# Shaping an antibody interface against Imm1

The target was the immunity protein Imm1, from Pseudomonadota: MPHVIQMTLDDRLLDISAPGPWARALDLMQSTSRFELWVSVPDGPSMCMLRNGESAWLMYLREPGDSGFRSVGDTHRPGVEVFTLGNGQVDEYPRAWCIDLAQCLQALVDFRDRNGARPESITWCES

The starting binder was an antibody Fv: VH: EVQLLESGGGLVQPGGSLRLSCAASGFTLKDYGMSWVRQAPGKGLEWVSTIYYVLDTVYDAESVKGRFTISRDNSKNTLYLQMNSLRAEDTAVYYCAKTVLIASSYGLLDIFEPWGQGTLVTVSS VL: QSALTQPRSVSGSPGQSVTISCTGTRSKGGNIDFDSWYQQHPGKAPKVIIYDDSNKPSGVPDRFSGSKSGNTASLTISGLQAEDEADYYCSAVDGTDQLFGGGTKVTVL

A model of the two together, with the target as the first chain:
């Protein structure tokens, strides 16, 4: 059976099964300044993008319950950024994990195009 | 202030071609979806074409597919509609609109705001 | 072919309420994704007044309200005023297509 890529924006499941919704979802991600986004293969890999303004970072899980991988940005950046999760929880993450929005969007494209494979354009660190 | 200004409309014979322009000011056109919507005289609104900006993905209404091409020149902050093989039923005021996306409980929505003032295209022998 | 059907016109006296229905049909079945309501005064470009279920952009009066259920969306103008005389269009998304209803002229008597 072909894999279906699921998308959840904050606590809302988005239907991206057709090509049109995918292009629109990417435009939405670029235009939305704060969110928690998940893309996933059911019972398979998933990827999270957290965004706050110009700061964003990625987490990749090989399967449910995986400890996963996180993006590596500029390791010289000190401090943390604040992110609001879909459930309203406020978390802090190192600025050193944050990467360009364009990289995050390309990673979303790569994840879908390769049926959940970990995007090779991102530098990852295992958690 | 965000503004859109259409130009390039006019009188053209059936089978002819015309290129419409939509100059954007107050925002960077390359960072948003953009659409063309038309309105025949005394009639309702009809969606024509939309370009989404992350992938440059284009969708056209069936009535214009293969004849009209939406595009943009980001260096001029300008949206275009190339109209070929024009027909009498293409006679309309053509609006460009900034296309804003939101997530809803039912899916993704495209909201057209703002609109330009429109440019009239008349296709007549 | 998916379509949105609206009444051609509705009318009311100042202070009354009017409701405009928008009924969708999909060529492939299922519910149509209702999007927004647009207002257009004569000679002017449309502007959005309701998006999604009942959300309003800044500056749209409280007397405008929206709802939707199944394949029907409704726009209600309560406390009708002379400036509400305009054409009103519902919109929807069907796959890759953007759809508009045929429009409803609101007349204030």
């Amino acid at each position: 059976m072909p894999h279906v890529i699921q998308m959840t924006l904050d606590d809302r499941l988005l239907d991206i099964s057709a090509p049109g919704p995918w292009a629109r979802a990417l435009d939405l991600m670029q235009s939305t300044s704060r969110f928690e986004l998940w893309v996933s293969v059911p019972d398979g890999p998933s990827m999270c993008m957290l965004r706050n303004g110009e700061s964003a970072w990625l987490m990749y899980l090989r399967e449910p319950g995986d400890s996963g991988f996180r993006s590596v940005g500029d390791t010289h950046r000190p401090g943390v950024e604040v992110f609001t999760l879909g459930n309203g929880q406020v978390d802090e993450y190192p600025r050193a994990w944050c990467i360009d929005l364009a990289q995050c969007l390309q990673a979303l494209v790569d994840f879908r195009d390769r049926n959940g494979a970990r995007p090779e354009s991102i530098t990852w660190c295992e958690s | 202030e965000v503004q859109l200004l259409e130009s390039g409309g006019g009188l053209v014979q059936p089978g002819g071609s015309l290129r419409l322009s939509c100059a954007a000011s107050g925002f960077t056109l390359k960072d948003y979806g953009m659409s063309w919507v038309r309105q025949a005289p005394g009639k309702g609104l009809e969606w024509v074409s939309t370009i989404y900006y992350v992938l440059d993905t284009v969708y056209d209404a069936e009535s214009v597919k293969g004849r009209f091409t939406i595009s943009r020149d980001n260096s001029k902050n300008t949206l275009y509609l190339q109209m070929n093989s024009l027909r009498a039923e293409d006679t309309a005021v053509y609006y460009c609109a900034k296309t804003v996306l939101i997530a809803s409980s039912y899916g993704l929505l495209d909201i057209f705001e703002p609109w330009g003032q429109g440019t009239l295209v008349t296709v007549s022998s | 072919q998916s379509a949105l059907t609206q009444p051609r016109s509705v009318s009311g006296s100042p202070g009354q309420s009017v409701t405009i229905s928008c009924t969708g049909t999909r060529s492939k079945g299922g519910n149509i994704d209702f999007d927004s309501w647009y207002q257009q005064h004569p000679g002017k470009a449309p502007k959005v007044i309701i998006y999604d279920d009942s959300n309003k952009p800044s500056g749209v009066p409280d007397r405008f309200s929206g709802s939707k259920s199944g394949n029907t969306a409704s726009l209600t103008i309560s406390g009708l005023q002379a400036e509400d005389e305009a054409d009103y269009y519902c919109s929807a998304v069907d796959g890759t297509d953007q759809l508009f209803g045929g429009g409803t002229k609101v007349t204030v008597l």

The site centered on an Imm1 helix spanning Pro19 to Ser31. CDR-H2 gathered around the target's Asp27, while CDR-H3 covered Arg24 and reached the loop residues Arg12 and Leu14.

All structures and outcomes here were computed, and none was measured at the bench. Binder residues carry a VH or VL prefix and are numbered sequentially along each chain; unprefixed residues belong to Imm1. Each candidate was built from and compared with the baseline, the best design so far.

## 1. VH Leu108 to Tyr, VH Asp110 to Gly

VH Leu108 lay against Leu14, Arg24 and Ala25, while VH Asp110 formed a salt bridge with Arg24. Swapping both made the modelled interaction much weaker. The antibody could no longer be placed reliably, so added bulk and lost charge were only possible explanations.

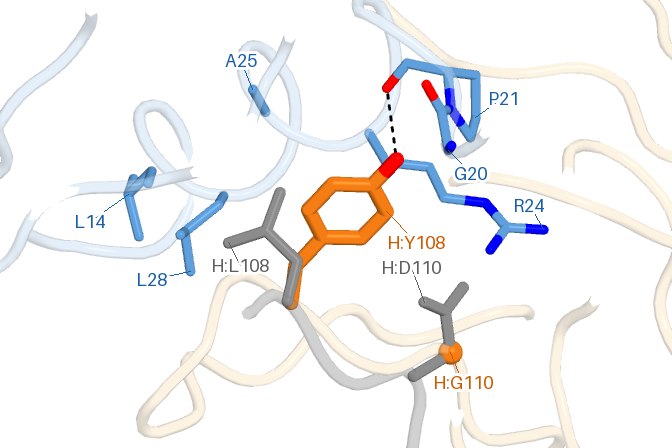
VH Leu108 to Tyr and VH Asp110 to Gly near Leu14, Arg24 and Ala25, with old side chains gray, new ones orange and target residues blue. The close-ups each come from a single predicted structure, whose polar contacts are dashed; the description keeps to bonds found in a majority of the models.

## 2. VH Leu108 to Trp

This candidate changed only VH Leu108, whose backbone also hydrogen-bonded to Arg24. The predicted effect was strongly negative. No dependable binding geometry emerged, perhaps because tryptophan's double ring could not fit between loop and helix.

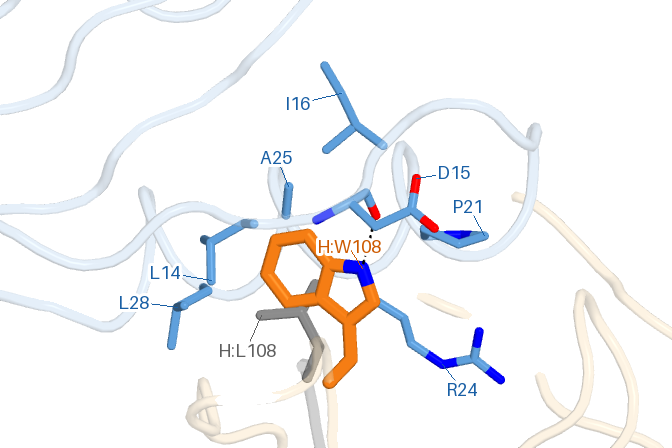
VH Leu108 to Trp beside Leu14, Arg24, Ala25 and Leu28.

## 3. VH Leu55 to Tyr, VH Gly107 to Asp

VH Leu55 rested on Leu26, and VH Gly107 grazed Leu14. Together the swaps were expected to hurt badly. The complex became too uncertain to read contacts from; either the larger ring or a charge beside a hydrophobic residue could have been responsible.

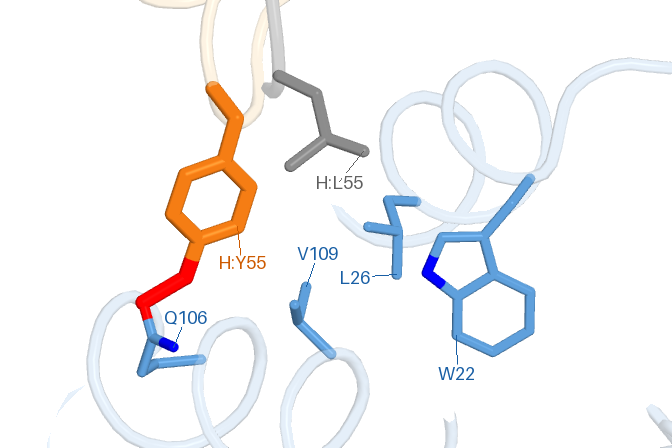
VH Leu55 to Tyr near Trp22, Leu26, Gln106 and Val109.

## 4. VH Tyr52 to Gln, VH Thr57 to Ile

VH Tyr52 lay across Arg24 and Asp27, and VH Thr57 touched Ala23. This pair was predicted to be highly deleterious. It gave no trustworthy arrangement of the partners. Losing the ring's broad packing surface was a plausible cause, though neither swap was tested alone.

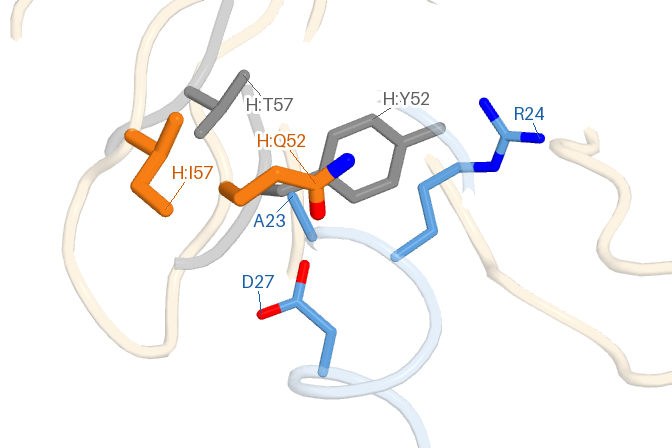
VH Tyr52 to Gln and VH Thr57 to Ile beside Ala23, Arg24 and Asp27.

## 5. VH Val54 to His, VH Tyr59 to Gln

VH Val54 contacted Leu26, Asp27 and Gln30, while VH Tyr59 hydrogen-bonded to the backbone of Pro19 and Gly20. The predicted effect was neutral, and the baseline stayed. VH His54 kept the backbone hydrogen bond to Asp27, added one from its side chain and reached Leu105, but VH Gln59 only brushed Gly20. Gains and losses may have cancelled.

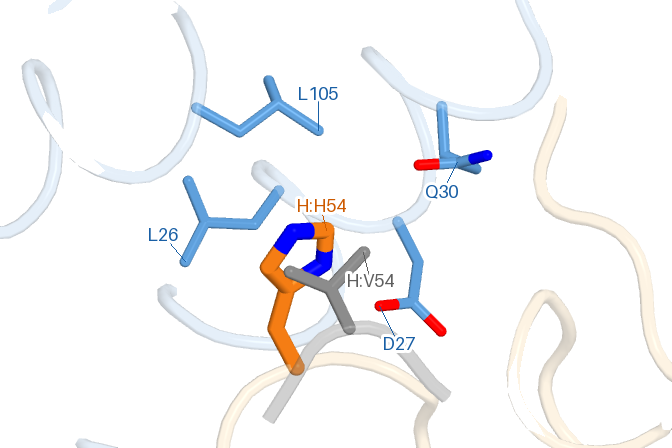
VH Val54 to His among Leu26, Asp27, Gln30 and Leu105.

## 6. VH Thr99 to Ile

VH Thr99, at the base of CDR-H3, had no consistent contact with Imm1. With isoleucine the modelled interaction got stronger, and this became the baseline. The new residue made no lasting contact either. Elsewhere, VH Tyr52 gained Ala23 and VH Leu108 lost its backbone bond to Arg24. These shifts did not explain the gain, though better internal support for the loop was conceivable.

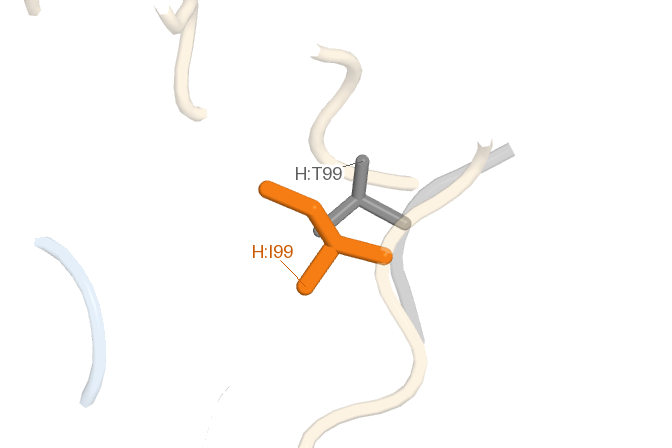
VH Thr99 to Ile, with no target residue near enough to draw.

## 7. VH Ser105 to Arg

In CDR-H3, VH Ser105 skimmed Arg12 and Leu13. Arginine was predicted to be neutral and was not kept. It made only glancing contact with Arg12, suggesting a peripheral position with room to spare.

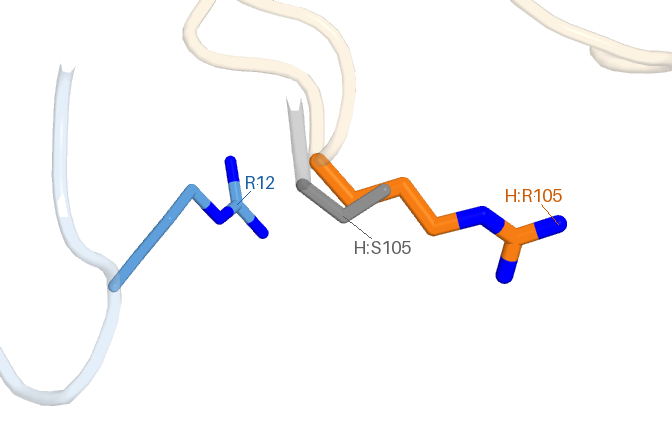
VH Ser105 to Arg near the target's Arg12.

## 8. VH Tyr52 to Arg, VH Tyr53 to His

VH Tyr52 covered Ala23, Arg24 and Asp27, and VH Tyr53 hydrogen-bonded to the backbone of Asp27 and Ser31. The modelled interaction got weaker. VH Arg52 gained a salt bridge with Asp27 but sat close to the similarly charged Arg24, while VH His53 lost both bonds to the target backbone. Repulsion may have outweighed the new ion pair.

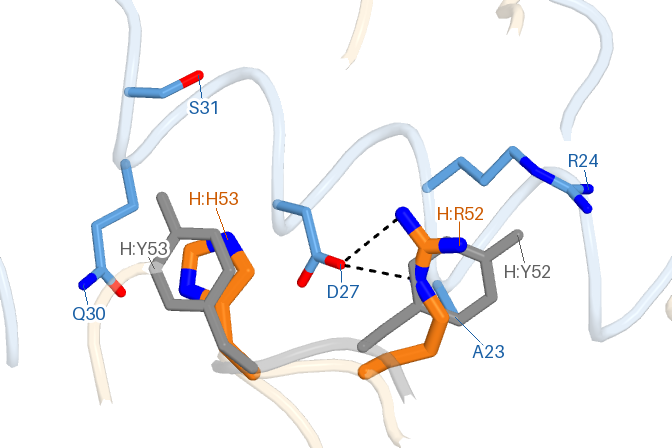
VH Tyr52 to Arg and VH Tyr53 to His beside Arg24, Asp27, Gln30 and Ser31.

## 9. VH Gly33 to Ala, VH Tyr53 to Ala

VH Gly33 in CDR-H1 scarcely reached Asp27, whereas VH Tyr53, besides its hydrogen bonds, leaned on Asp27 and Gln30. The pair was predicted to be strongly beneficial, and both alanines entered the baseline.

VH Ala53 kept only its own backbone bond to Asp27, VH Ala33 remained marginal, and the backbone of VH Asp31 gained a hydrogen bond to Gln30. Removing the ring may have let the loops settle, or replacing glycine may have stiffened CDR-H1. The two contributions could not be separated.

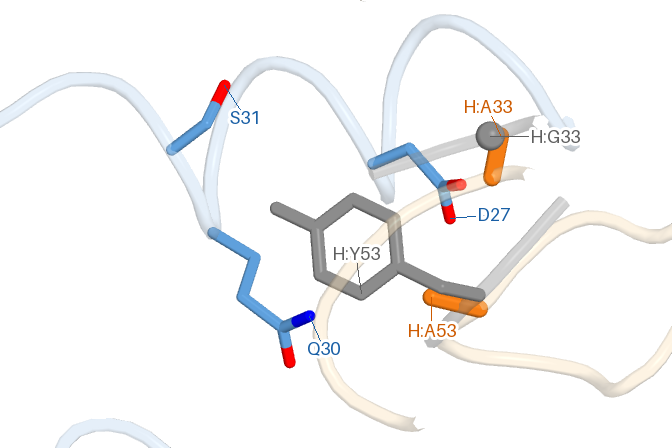
VH Tyr53 to Ala and VH Gly33 to Ala near Asp27, Gln30 and Ser31.

## 10. VH Leu108 to Val

VH Leu108 still sat against Leu14, Arg24 and Ala25. Shortening it was expected to neither help nor hurt, so leucine stayed. Valine traded Leu14 for Leu28 and made a backbone bond to Arg24, while the VH Asp110 salt bridge disappeared. The position seemed to accept compact aliphatic groups more readily than rings.

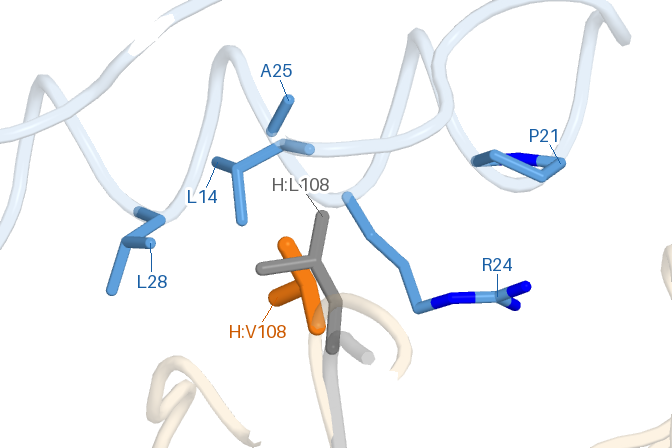
VH Leu108 to Val among Leu14, Arg24, Ala25 and Leu28.

## 11. VH Tyr52 to Asn, VH Tyr59 to His

VH Tyr52 spanned Ala23, Arg24 and Asp27, hydrogen-bonding to Arg24, and VH Tyr59 met Pro19 and Gly20. Replacing both had a negative predicted effect. VH Asn52 offered just a hydrogen bond to Asp27, and VH His59 held no stable contact. Since candidate 5 had tolerated losing VH Tyr59, the missing VH Tyr52 ring was the likelier cause.

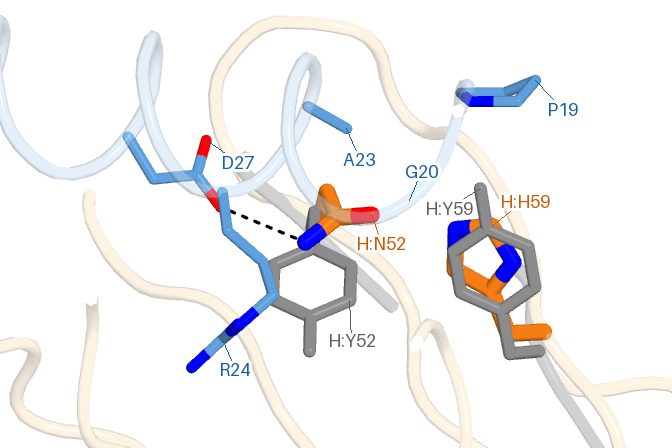
VH Tyr52 to Asn and VH Tyr59 to His near Pro19, Gly20, Arg24 and Asp27.

## 12. VH Leu55 to Tyr, VH Leu101 to Tyr

VH Leu55 touched Leu26, and VH Leu101 nestled against Arg24, Asp27 and Leu28. With two tyrosines, the modelled interaction became far weaker. Both kept those partners, and VH Tyr55 added Val109 and a hydrogen bond to Gln106. However, VH Tyr52 lost its hydrogen bond to Arg24 and VH Thr57 left Ala23. Bulk may have disturbed the fit, but the contacts did not explain so large a drop.

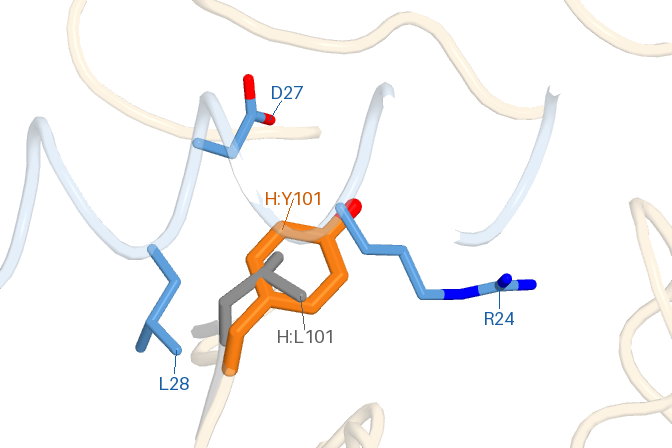
VH Leu101 to Tyr beside Arg24, Asp27 and Leu28.

## 13. VH Asp110 to Glu, VL Gly95 to Asp

Both original residues engaged Arg24, VH Asp110 by a salt bridge and VL Gly95, in CDR-L3, through its backbone. The predicted effect was positive, and both swaps joined the baseline.

Those links survived, while the longer VH Glu110 also lay against Arg24 and VL Asp95 hydrogen-bonded to the Gly20 backbone. VL Thr96 reached Pro19 as VH Tyr59 let go of that region. Aspartate often suits the exposed backbone amides at a helix's start, which may have helped, though neither swap was isolated.

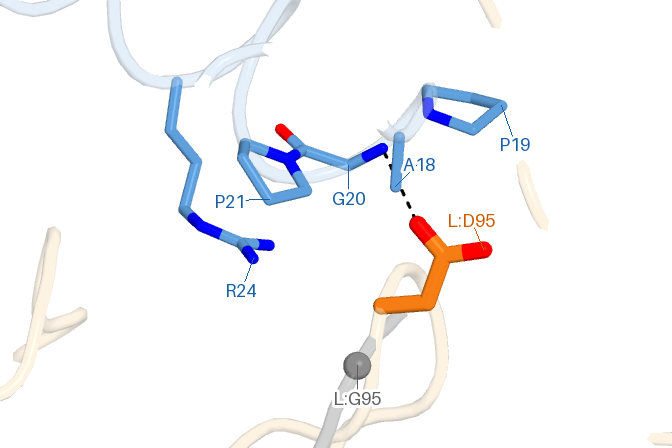
VL Gly95 to Asp near Pro19, Gly20, Pro21 and Arg24.

## 14. VH Leu101 to Val, VH Glu110 to Leu

VH Leu101 contacted Arg24, Asp27 and Leu28, and VH Glu110 paired with Arg24. The modelled interaction was essentially unchanged, so the baseline stood. VH Val101 gave up Asp27, VH Leu110 still touched Arg24 without a salt bridge, and VH Leu108 gained Pro21. Nonpolar packing apparently could stand in for the charge pair.

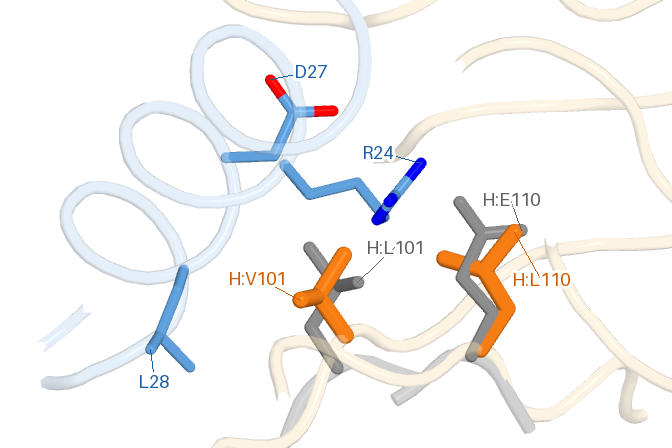
VH Leu101 to Val and VH Glu110 to Leu beside Arg24, Asp27 and Leu28.

## 15. VH Ala33 to Met, VH Leu55 to Tyr

VH Ala33 lightly touched Asp27, and VH Leu55 now covered Ala23 and Leu26. These swaps were expected to hurt and were dropped. VH Met33 pressed against Arg24 and Asp27, while VH Tyr55 left the main helix for Gln106 and Val109. Crowding at the center or the loss of leucine's packing could have been the cost.

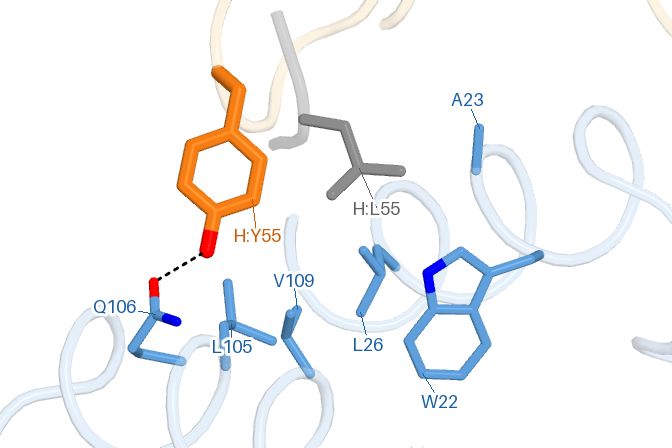
VH Leu55 to Tyr among Ala23, Leu26, Gln106 and Val109.

## 16. VL Val93 to Ala

VL Val93 in CDR-L3 rested against Arg24. Trimming it was predicted to be neutral, and valine was retained. Alanine hardly reached Arg24, suggesting that this contact contributed little.

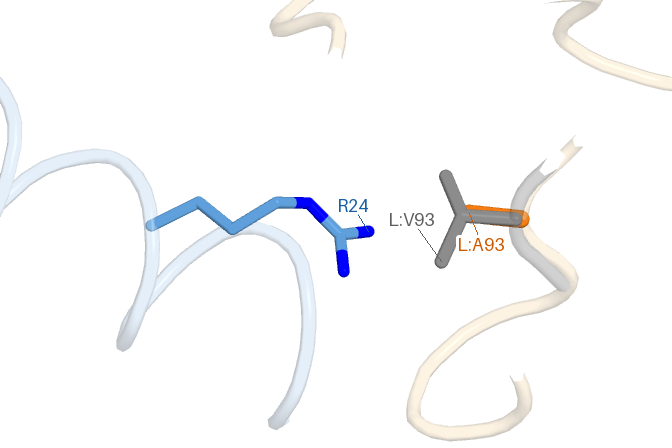
VL Val93 to Ala beside Arg24.

## The resulting design

The best design was candidate 13: VH: EVQLLESGGGLVQPGGSLRLSCAASGFTLKDYAMSWVRQAPGKGLEWVSTIYAVLDTVYDAESVKGRFTISRDNSKNTLYLQMNSLRAEDTAVYYCAKIVLIASSYGLLEIFEPWGQGTLVTVSS VL: QSALTQPRSVSGSPGQSVTISCTGTRSKGGNIDFDSWYQQHPGKAPKVIIYDDSNKPSGVPDRFSGSKSGNTASLTISGLQAEDEADYYCSAVDDTDQLFGGGTKVTVL

It carried VH Gly33 to Ala, VH Tyr53 to Ala, VH Thr99 to Ile, VH Asp110 to Glu and VL Gly95 to Asp. Its interface was confidently predicted, and its modelled interaction was far stronger than at the start.

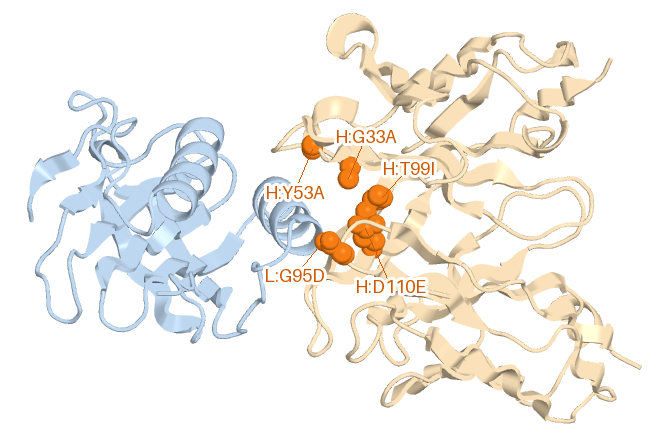
The final complex, with Imm1 pale blue, the antibody pale orange and side chains that differ from the start as orange spheres.

## What Imm1 wanted from a binder

The predictions favored a close fit around Arg24 and Asp27. VH Tyr52 supplied a ring across both, and every candidate replacing it lost ground, always alongside another swap. The backbones of VH Ala53 and VH Val54 held Asp27, while leucine or valine suited VH positions 101 and 108.

Around this core, the predictions preferred alanines at VH 33 and 53 together, isoleucine at VH 99 away from the target, and VH Glu110 together with VL Asp95. The salt bridge to Arg24 looked replaceable, and VH Ser105 and VL Val93 tolerated the swaps tried.

They argued mainly against added bulk. Tryptophan at VH 108 was strongly disfavored by itself, and tyrosine at VH 55, 101 or 108 appeared only in losing pairs. On this helix, the predictions favored keeping those side chains compact and aliphatic, even where a ring offered extra contacts.